Target, S-adenosylmethionine decarboxylase proenzyme from Pirellulaceae: MLPPELSSVDSIVLPGTPILSVGSQWVIDAGGCDPERLRSISRIKSICDDVIESLGLQVIGQPATHQFDAPYGVTVLYLLSESHLACHTYPEHSLATFNFVCCRDEADWPWREQLSQRLGATFVSIRVLRRGVWTDAATGGAL

Starting nanobody, numbered sequentially: DVQLVESGGGLVQPGGSLRLSCAASESIAGKYWMAWYRQGPGEQRELVAVIKNSGGTDYADSVKGRFTISRDNAKNMVYLLMSNLRPEDTAVYYCNRFGFRPWGQGTQVTVSS

Folding the sequences together gives this model.
Amino acid sequence: MLPPELSSVDSIVLPGTPILSVGSQWVIDAGGCDPERLRSISRIKSICDDVIESLGLQVIGQPATHQFDAPYGVTVLYLLSESHLACHTYPEHSLATFNFVCCRDEADWPWREQLSQRLGATFVSIRVLRRGVWTDAATGGAL
Amino acid sequence: DVQLVESGGGLVQPGGSLRLSCAASESIAGKYWMAWYRQGPGEQRELVAVIKNSGGTDYADSVKGRFTISRDNAKNMVYLLMSNLRPEDTAVYYCNRFGFRPWGQGTQVTVSS
Repeated sequence: MLPPELSSVDSIVLPGTPILSVGSQWVIDAGGCDPERLRSISRIKSICDDVIESLGLQVIGQPATHQFDAPYGVTVLYLLSESHLACHTYPEHSLATFNFVCCRDEADWPWREQLSQRLGATFVSIRVLRRGVWTDAATGGAL
Repeated sequence: DVQLVESGGGLVQPGGSLRLSCAASESIAGKYWMAWYRQGPGEQRELVAVIKNSGGTDYADSVKGRFTISRDNAKNMVYLLMSNLRPEDTAVYYCNRFGFRPWGQGTQVTVSS
């Protein structure tokens, strides 16, 4: 099944001039996933591990993991030296959600390609929220 | 600031070989997963090969068995050895950290008789 033409909002960055920027939060929603894959703690951990390792980040301690009773959704949470990464799966909705906080604004991890390949996602929404203190783009950025 | 410089592209006949090089700064070399991408005429940029910090590699199906990614951390270099080249391998090739932007200028590879 070919995915629909992706509204490739690869990132949404609020306009404005930062006074203090401490990073970004990526909010990733992957739908149309294979429910069987969404029940696999090892598969979800493997995806998260690759995100962390490929971006040169460091895990503090061990990730927290939990699989619920039916419908067997998975939750994983990673404390990182600089931030955190979480994933929650909803096999009953064919949905995986990721929250990734990172101070590396140039990060552009290939969520769509990877989640399509590894979870069978047919659509992926990626939103980016810049964190910190910003001037109002309409009133403060120019002066 | 320029942290990655691709080189080694050129014109080659089908069945030929070429080695691309990527010079990386010390702050990048050995720290990140490194990858080669390519973009052919009228095509989307695609991942060709990746090399992990551990030395593990992975390849696009279209190039498995023909291309080899490697790295030399002492020289801060990443390489792509391309063998048995085909016209469909014609593209601009880019080196980058896996999962990061921005992109460099790339190096043109043209496979034509």

All structures and binding effects here are computed predictions rather than laboratory measurements.

## Mutant 1

Problem: In the binder's CDR3, Phe98 rests against the target's Ser54, Trp109 and Pro110, and Arg101 hydrogen-bonds to the target backbone from Asp105 to Ala107. Ala29 in CDR1 makes no lasting contact. Could A29V/F98Y/R101K boost affinity?

Solution: No, predicted binding falls sharply, and the starting design stays. No reliable bound structure emerges to explain why such conservative changes cost so much.

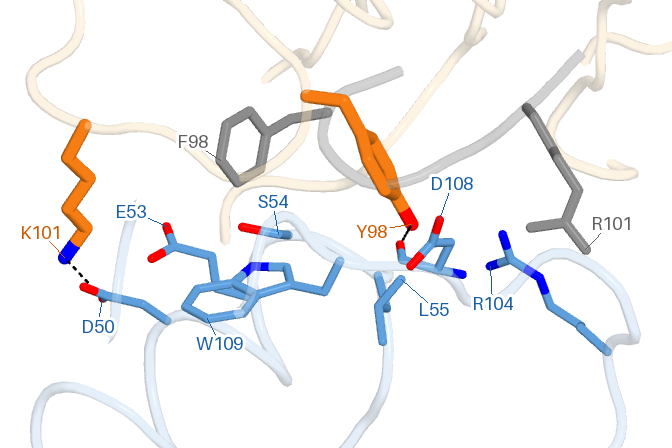
F98Y/R101K, with old side chains gray, new ones orange and target residues, including Ser54, Asp108 and Trp109, blue. In every panel, a dashed line is a polar contact in that particular model; only those that persist from model to model count as bonds in the text.

## Mutant 2

Problem: Pro102, at the end of CDR3, has no stable target contact. Does P102N improve complementarity at the interface?

Solution: Yes, predicted binding improves, making this the best design so far. Asn102 lies against the target's Glu106, although the binder's Arg101 now sits near a like charge, target Arg130. The new contact may help, as may freeing the backbone from proline's ring.

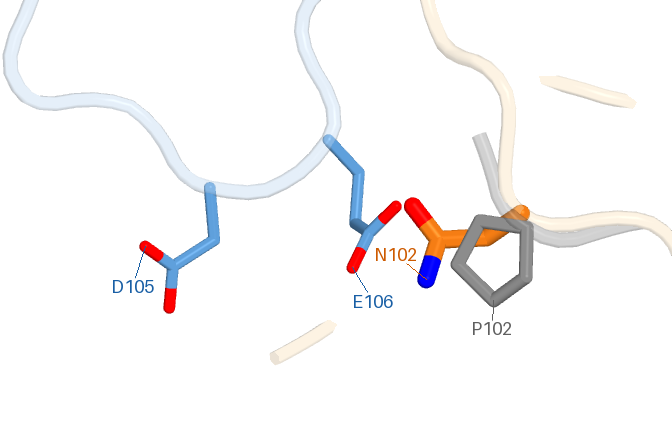
P102N with target Asp105 and Glu106.

## Mutant 3

Problem: Tyr32 in CDR1 touches target Leu55 and Gly56. In CDR3, Phe98 meets target Trp109 and Pro110, and Arg101 spans target Glu106 to Asp108. Does Y32F/F98Y/R101T weaken the interaction?

Solution: Yes, the modelled interaction weakens greatly. Phe32 keeps its packing, and Thr101 still bonds to the target's Glu106 backbone. Tyr98 gains a hydrogen bond to target Gln114 but leaves Trp109, which also loses its backbone bond to the binder's Gly99. Loosening around Trp109 may explain the drop, though no single change can be blamed.

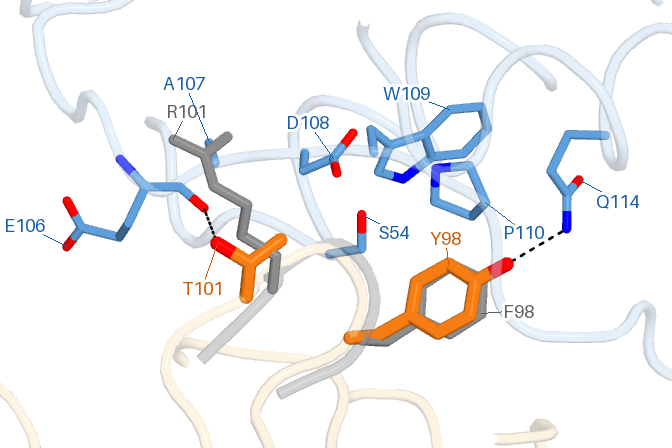
F98Y/R101T with target Glu106, Trp109, Pro110 and Gln114.

## Mutant 4

Problem: In CDR3, Gly99 pairs backbone to backbone with target Asp108 and Trp109, as Arg101 does with Glu106. Between them, Phe100 contacts target Leu55, Glu106 and Ala107. Could G99L/F100V/R101F strengthen binding?

Solution: No, binding is predicted to drop steeply. The mutant has no convincing placement, perhaps because redistributing bulk along the loop disrupts its backbone pairing.

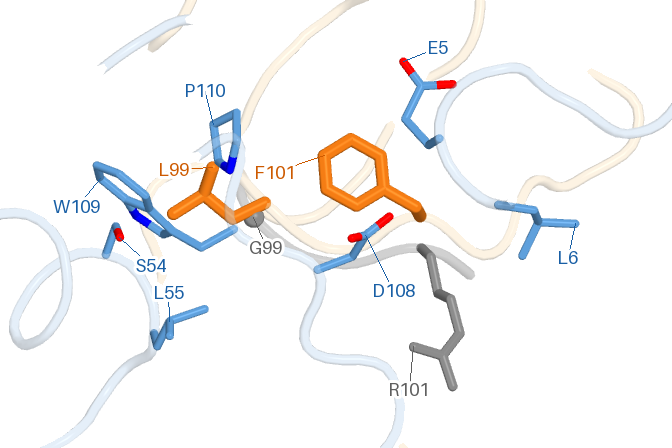
G99L/R101F overlaid on the earlier pose, near target Leu55, Asp108 and Trp109.

## Mutant 5

Problem: With Asn102 in place, the binder's Ala29 still lacks a steady contact, Phe98 touches target Trp109 and Pro110, and Arg101 follows target Glu106 to Asp108, close to Arg130. Does A29V/F98Y/R101K improve the fit now?

Solution: Yes, computed binding improves, and these changes join P102N in the best design so far. Tyr98 keeps the ring's packing and hydrogen-bonds to target Gln114. Lys101 keeps the backbone bond to target Glu106 without approaching Arg130. The binder's Asn53 now meets target Glu53, while Asn102 eases off Glu106 and Val29 remains unengaged.

The added hydrogen bond and reduced repulsion are plausible contributors. Since the same changes fare badly alongside Pro102, their value appears to depend on the rest of the loop.

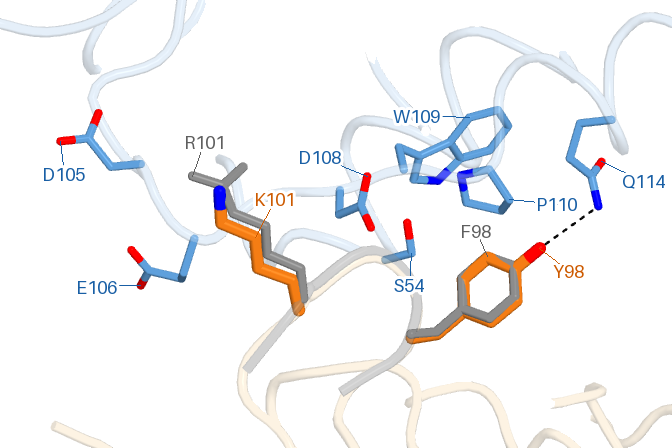
F98Y/R101K with target Glu106, Asp108, Trp109 and Gln114.

## Mutant 6

Problem: The binder's Gly99 holds target Asp108 and Trp109 through backbone hydrogen bonds. Does G99W loosen the interaction?

Solution: Yes, predicted binding is far weaker. Trp99 keeps the Asp108 bond and touches target Pro110, but the Trp109 bond disappears, as does the one from binder Tyr98 to target Gln114. A large side chain probably prevents the close approach that glycine allows.

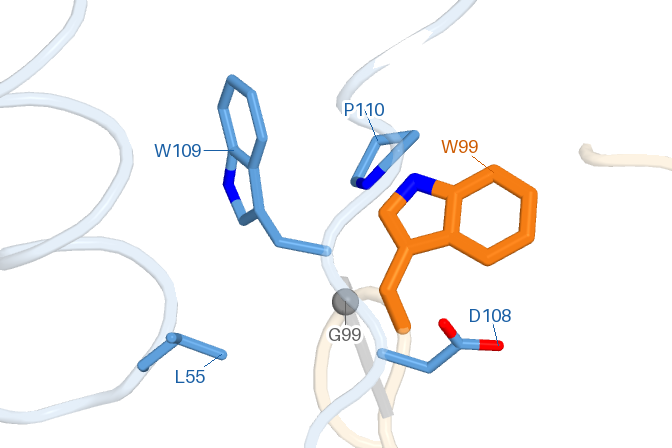
G99W with target Leu55, Asp108, Trp109 and Pro110.

## Mutant 7

Problem: Asn53 in CDR2 touches target Glu53. The binder's Tyr98 engages target Trp109, Pro110 and Gln114, beside the backbone bonds of Gly99. Could N53D/Y98D/G99D raise affinity?

Solution: No, expected affinity falls greatly, and no dependable complex is found. The new carboxylates may be repelled by this acidic surface, compounding the loss of both ring and glycine.

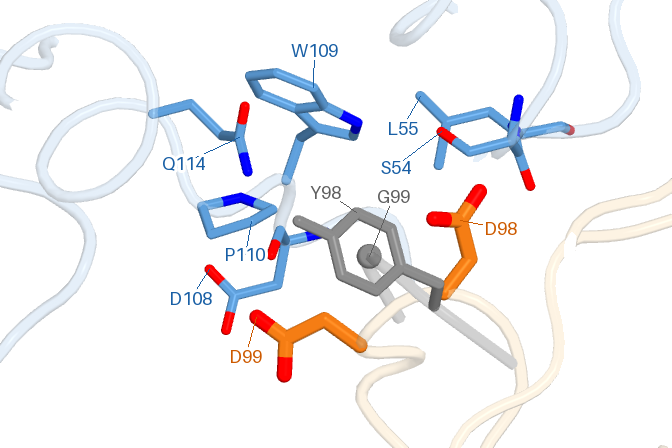
Y98D/G99D overlaid on the earlier pose, near target Asp108, Trp109 and Gln114.

## Mutant 8

Problem: The binder's Tyr32 lies on target Leu55 and Gly56 and hydrogen-bonds to Arg104. Its Tyr98 covers target Trp109 and Pro110, while Asn102 only grazes Glu106. Does Y32F/Y98V/N102D improve complementarity?

Solution: No, modelled binding is much worse, and the binder's position is uncertain. Removing both hydroxyls presumably sacrifices the bonds to target Arg104 and Gln114, while Asp102 may repel Glu106.

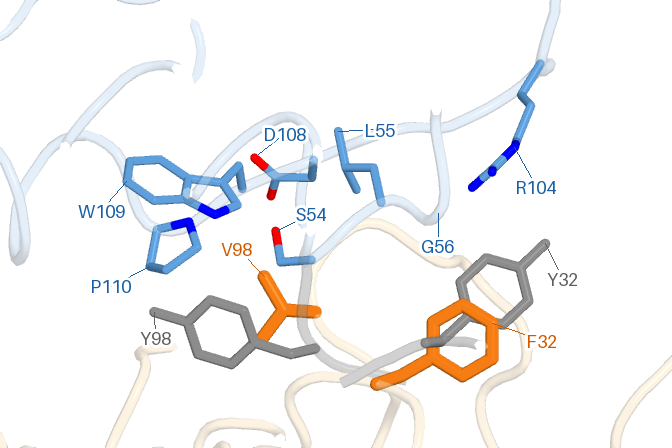
Y32F/Y98V with target Leu55, Gly56, Arg104 and Trp109.

## Mutant 9

Problem: Trp33 in CDR1 lies across the target's helical Asp50, Glu53 and Ser54, while the binder's Tyr32 and Phe100 both touch target Leu55. Does Y32I/W33F/F100M weaken the interaction?

Solution: Yes, it is predicted to weaken severely. The new contacts cannot be assigned, but smaller or nonaromatic side chains may cover the end of this helix poorly.

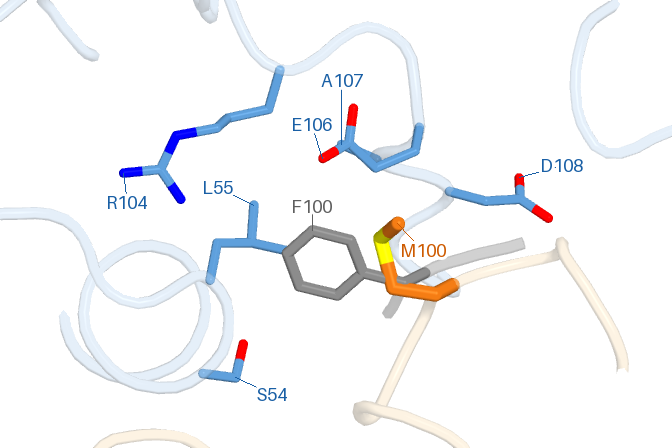
F100M overlaid on the earlier pose, near target Leu55, Arg104 and Glu106.

## Mutant 10

Problem: The binder's Ser54, in CDR2, brushes target Glu53 on the helix that Trp33 covers. Its Phe100 contacts target Leu55 and Glu106. Could W33F/S54D/F100M boost binding?

Solution: No, computed binding drops sharply, with no trustworthy bound arrangement. The recurrence of W33F/F100M suggests lost aromatic packing, although an aspartate near target Glu53 could also hurt.

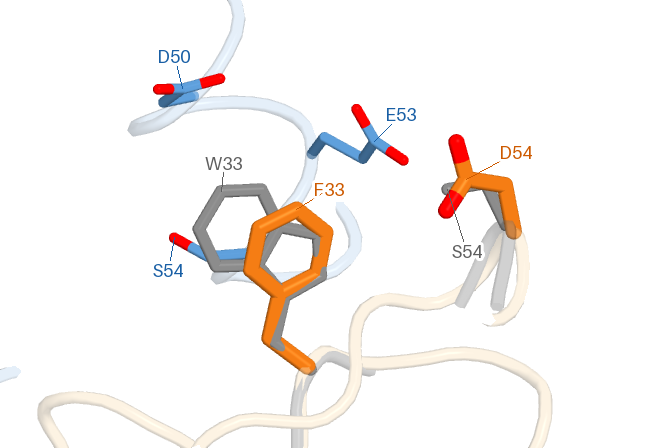
W33F/S54D overlaid on the earlier pose, near target Asp50, Glu53 and Ser54.

## Mutant 11

Problem: The binder's Asn53 meets target Glu53, Tyr98 bonds to target Gln114, and Gly99 pairs with target Asp108 and Trp109. Does N53S/Y98F/G99S make the surfaces fit better?

Solution: No, predicted binding worsens greatly, and the docking is unresolved. Phenylalanine at 98 is tolerated in earlier designs, so suspicion falls on the serines, particularly at 99, where even a small side chain may crowd the target.

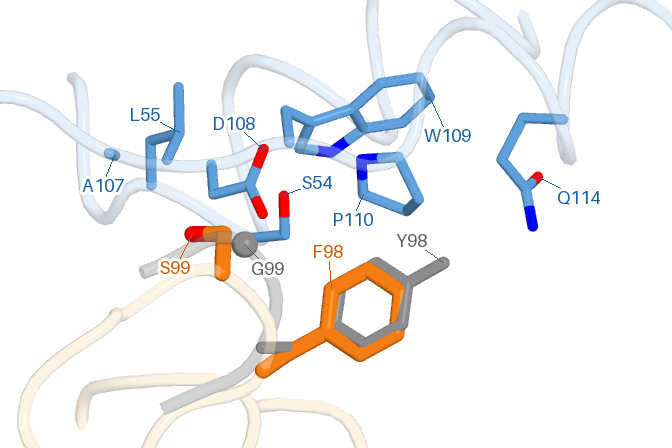
Y98F/G99S with target Asp108, Trp109, Pro110 and Gln114.

## Mutant 12

Problem: The binder's Trp33 covers the target helix around Glu53, Tyr98 rests on target Trp109 and Pro110, and Phe100 on target Leu55 and Glu106. Does W33Y/Y98G/F100W weaken binding?

Solution: Yes, the predicted loss is large, and no clear binding mode remains. Glycine removes the ring at 98, and the two resized aromatics may fit their sites poorly.

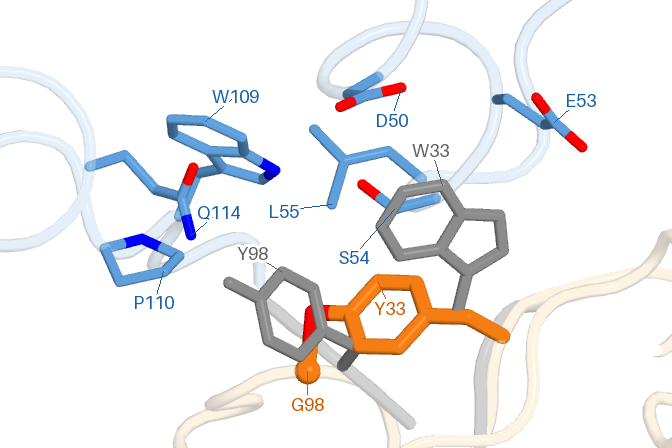
W33Y/Y98G overlaid on the earlier pose, near target Glu53, Ser54 and Pro110.

## Mutant 13

Problem: The binder's Gly99 bonds to target Asp108 and Trp109 using only its backbone. Could G99N, which adds a polar side chain, increase affinity?

Solution: No, modelled affinity is far lower, with no credible placement on the target. Since asparagine and tryptophan are each costly alone, this position probably needs glycine's small size or backbone freedom.

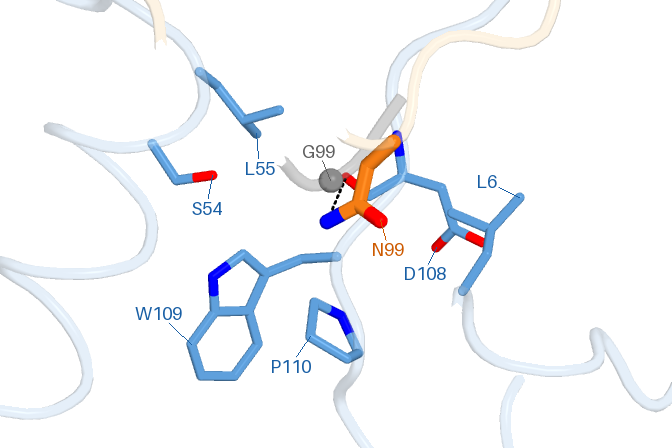
G99N with target Leu55, Asp108, Trp109 and Pro110.

## Mutant 14

Problem: Arg97 in CDR3 forms a salt bridge with target Glu106. The binder's Tyr32 and Tyr98 hydrogen-bond to target Arg104 and Gln114, respectively. Does Y32S/R97Q/Y98G improve complementarity?

Solution: No, binding is expected to be much poorer, and the complex is ill defined. Losing two rings and a charge pair probably strips away too much, though their shares cannot be separated.

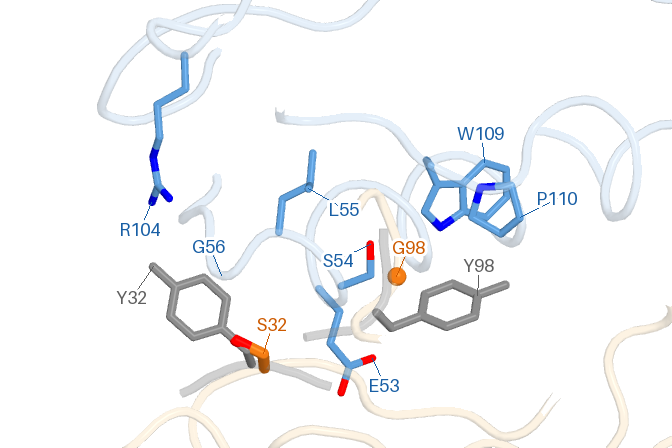
Y32S/Y98G with target Leu55, Arg104, Trp109 and Pro110.

## Mutant 15

Problem: The binder's Asn53 touches target Glu53, Tyr98 bonds to target Gln114, and Phe100 sits against target Leu55 and Glu106. Does N53H/Y98F/F100Y weaken the interaction?

Solution: No, the predicted interaction is essentially unaffected, and the best design so far stays. His53 still touches Glu53. Phe98 gives up the Gln114 bond but contacts target Ser54, Trp109 and Pro110, while Tyr100 adds hydrogen bonds to target Arg104 and the Leu55 backbone. With the rings and Gly99 preserved, gains and losses plausibly cancel.

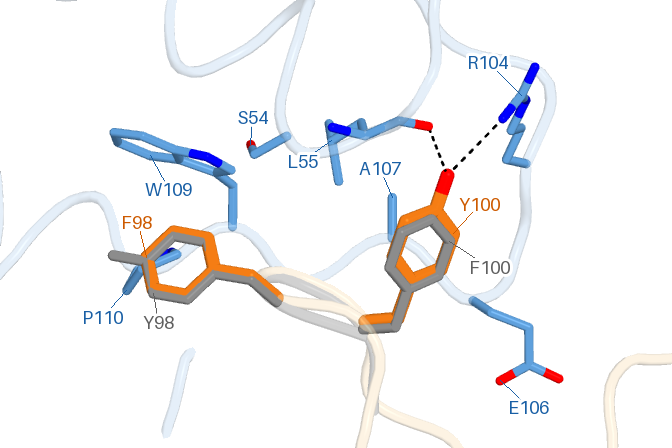
Y98F/F100Y with target Ser54, Leu55, Arg104 and Trp109.

## What this target wants

The best design overall carries A29V/F98Y/R101K/P102N and is predicted to bind far better than the start.

Final sequence: DVQLVESGGGLVQPGGSLRLSCAASESIVGKYWMAWYRQGPGEQRELVAVIKNSGGTDYADSVKGRFTISRDNAKNMVYLLMSNLRPEDTAVYYCNRYGFKNWGQGTQVTVSS

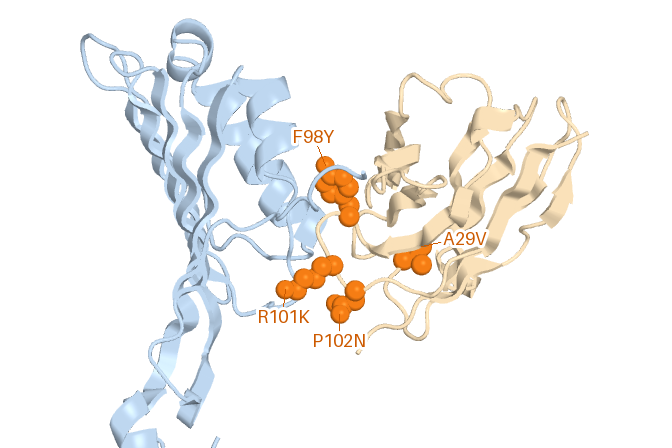
The final complex, target pale blue and binder pale orange, with side chains that differ from the start as orange spheres.

The predictions favor a CDR3 that pairs with the target backbone, through Gly99 to Asp108 and Trp109 and through position 101 to Glu106. Asparagine is preferred to proline at 102, and the combination containing Tyr98 and Lys101 helps only after that change.

They also favor aromatic packing around this pairing: the binder's Tyr32 on target Leu55 and Gly56, Trp33 on the helix at Asp50, Glu53 and Ser54, position 98 on Trp109 and Pro110, and position 100 on Leu55 and Glu106. Either phenylalanine or tyrosine can serve at 98 and 100 in a suitable context. The binder's Arg97 supplies a positive partner for target Glu106. Support for these rings and this charge comes from contacts and combined changes, so their individual worth is less certain.

Above all, the predictions argue against any replacement of Gly99. More tentatively, they discourage shrinking or removing the aromatic rings and placing acidic side chains near the target's Glu53, Glu106 or Asp108.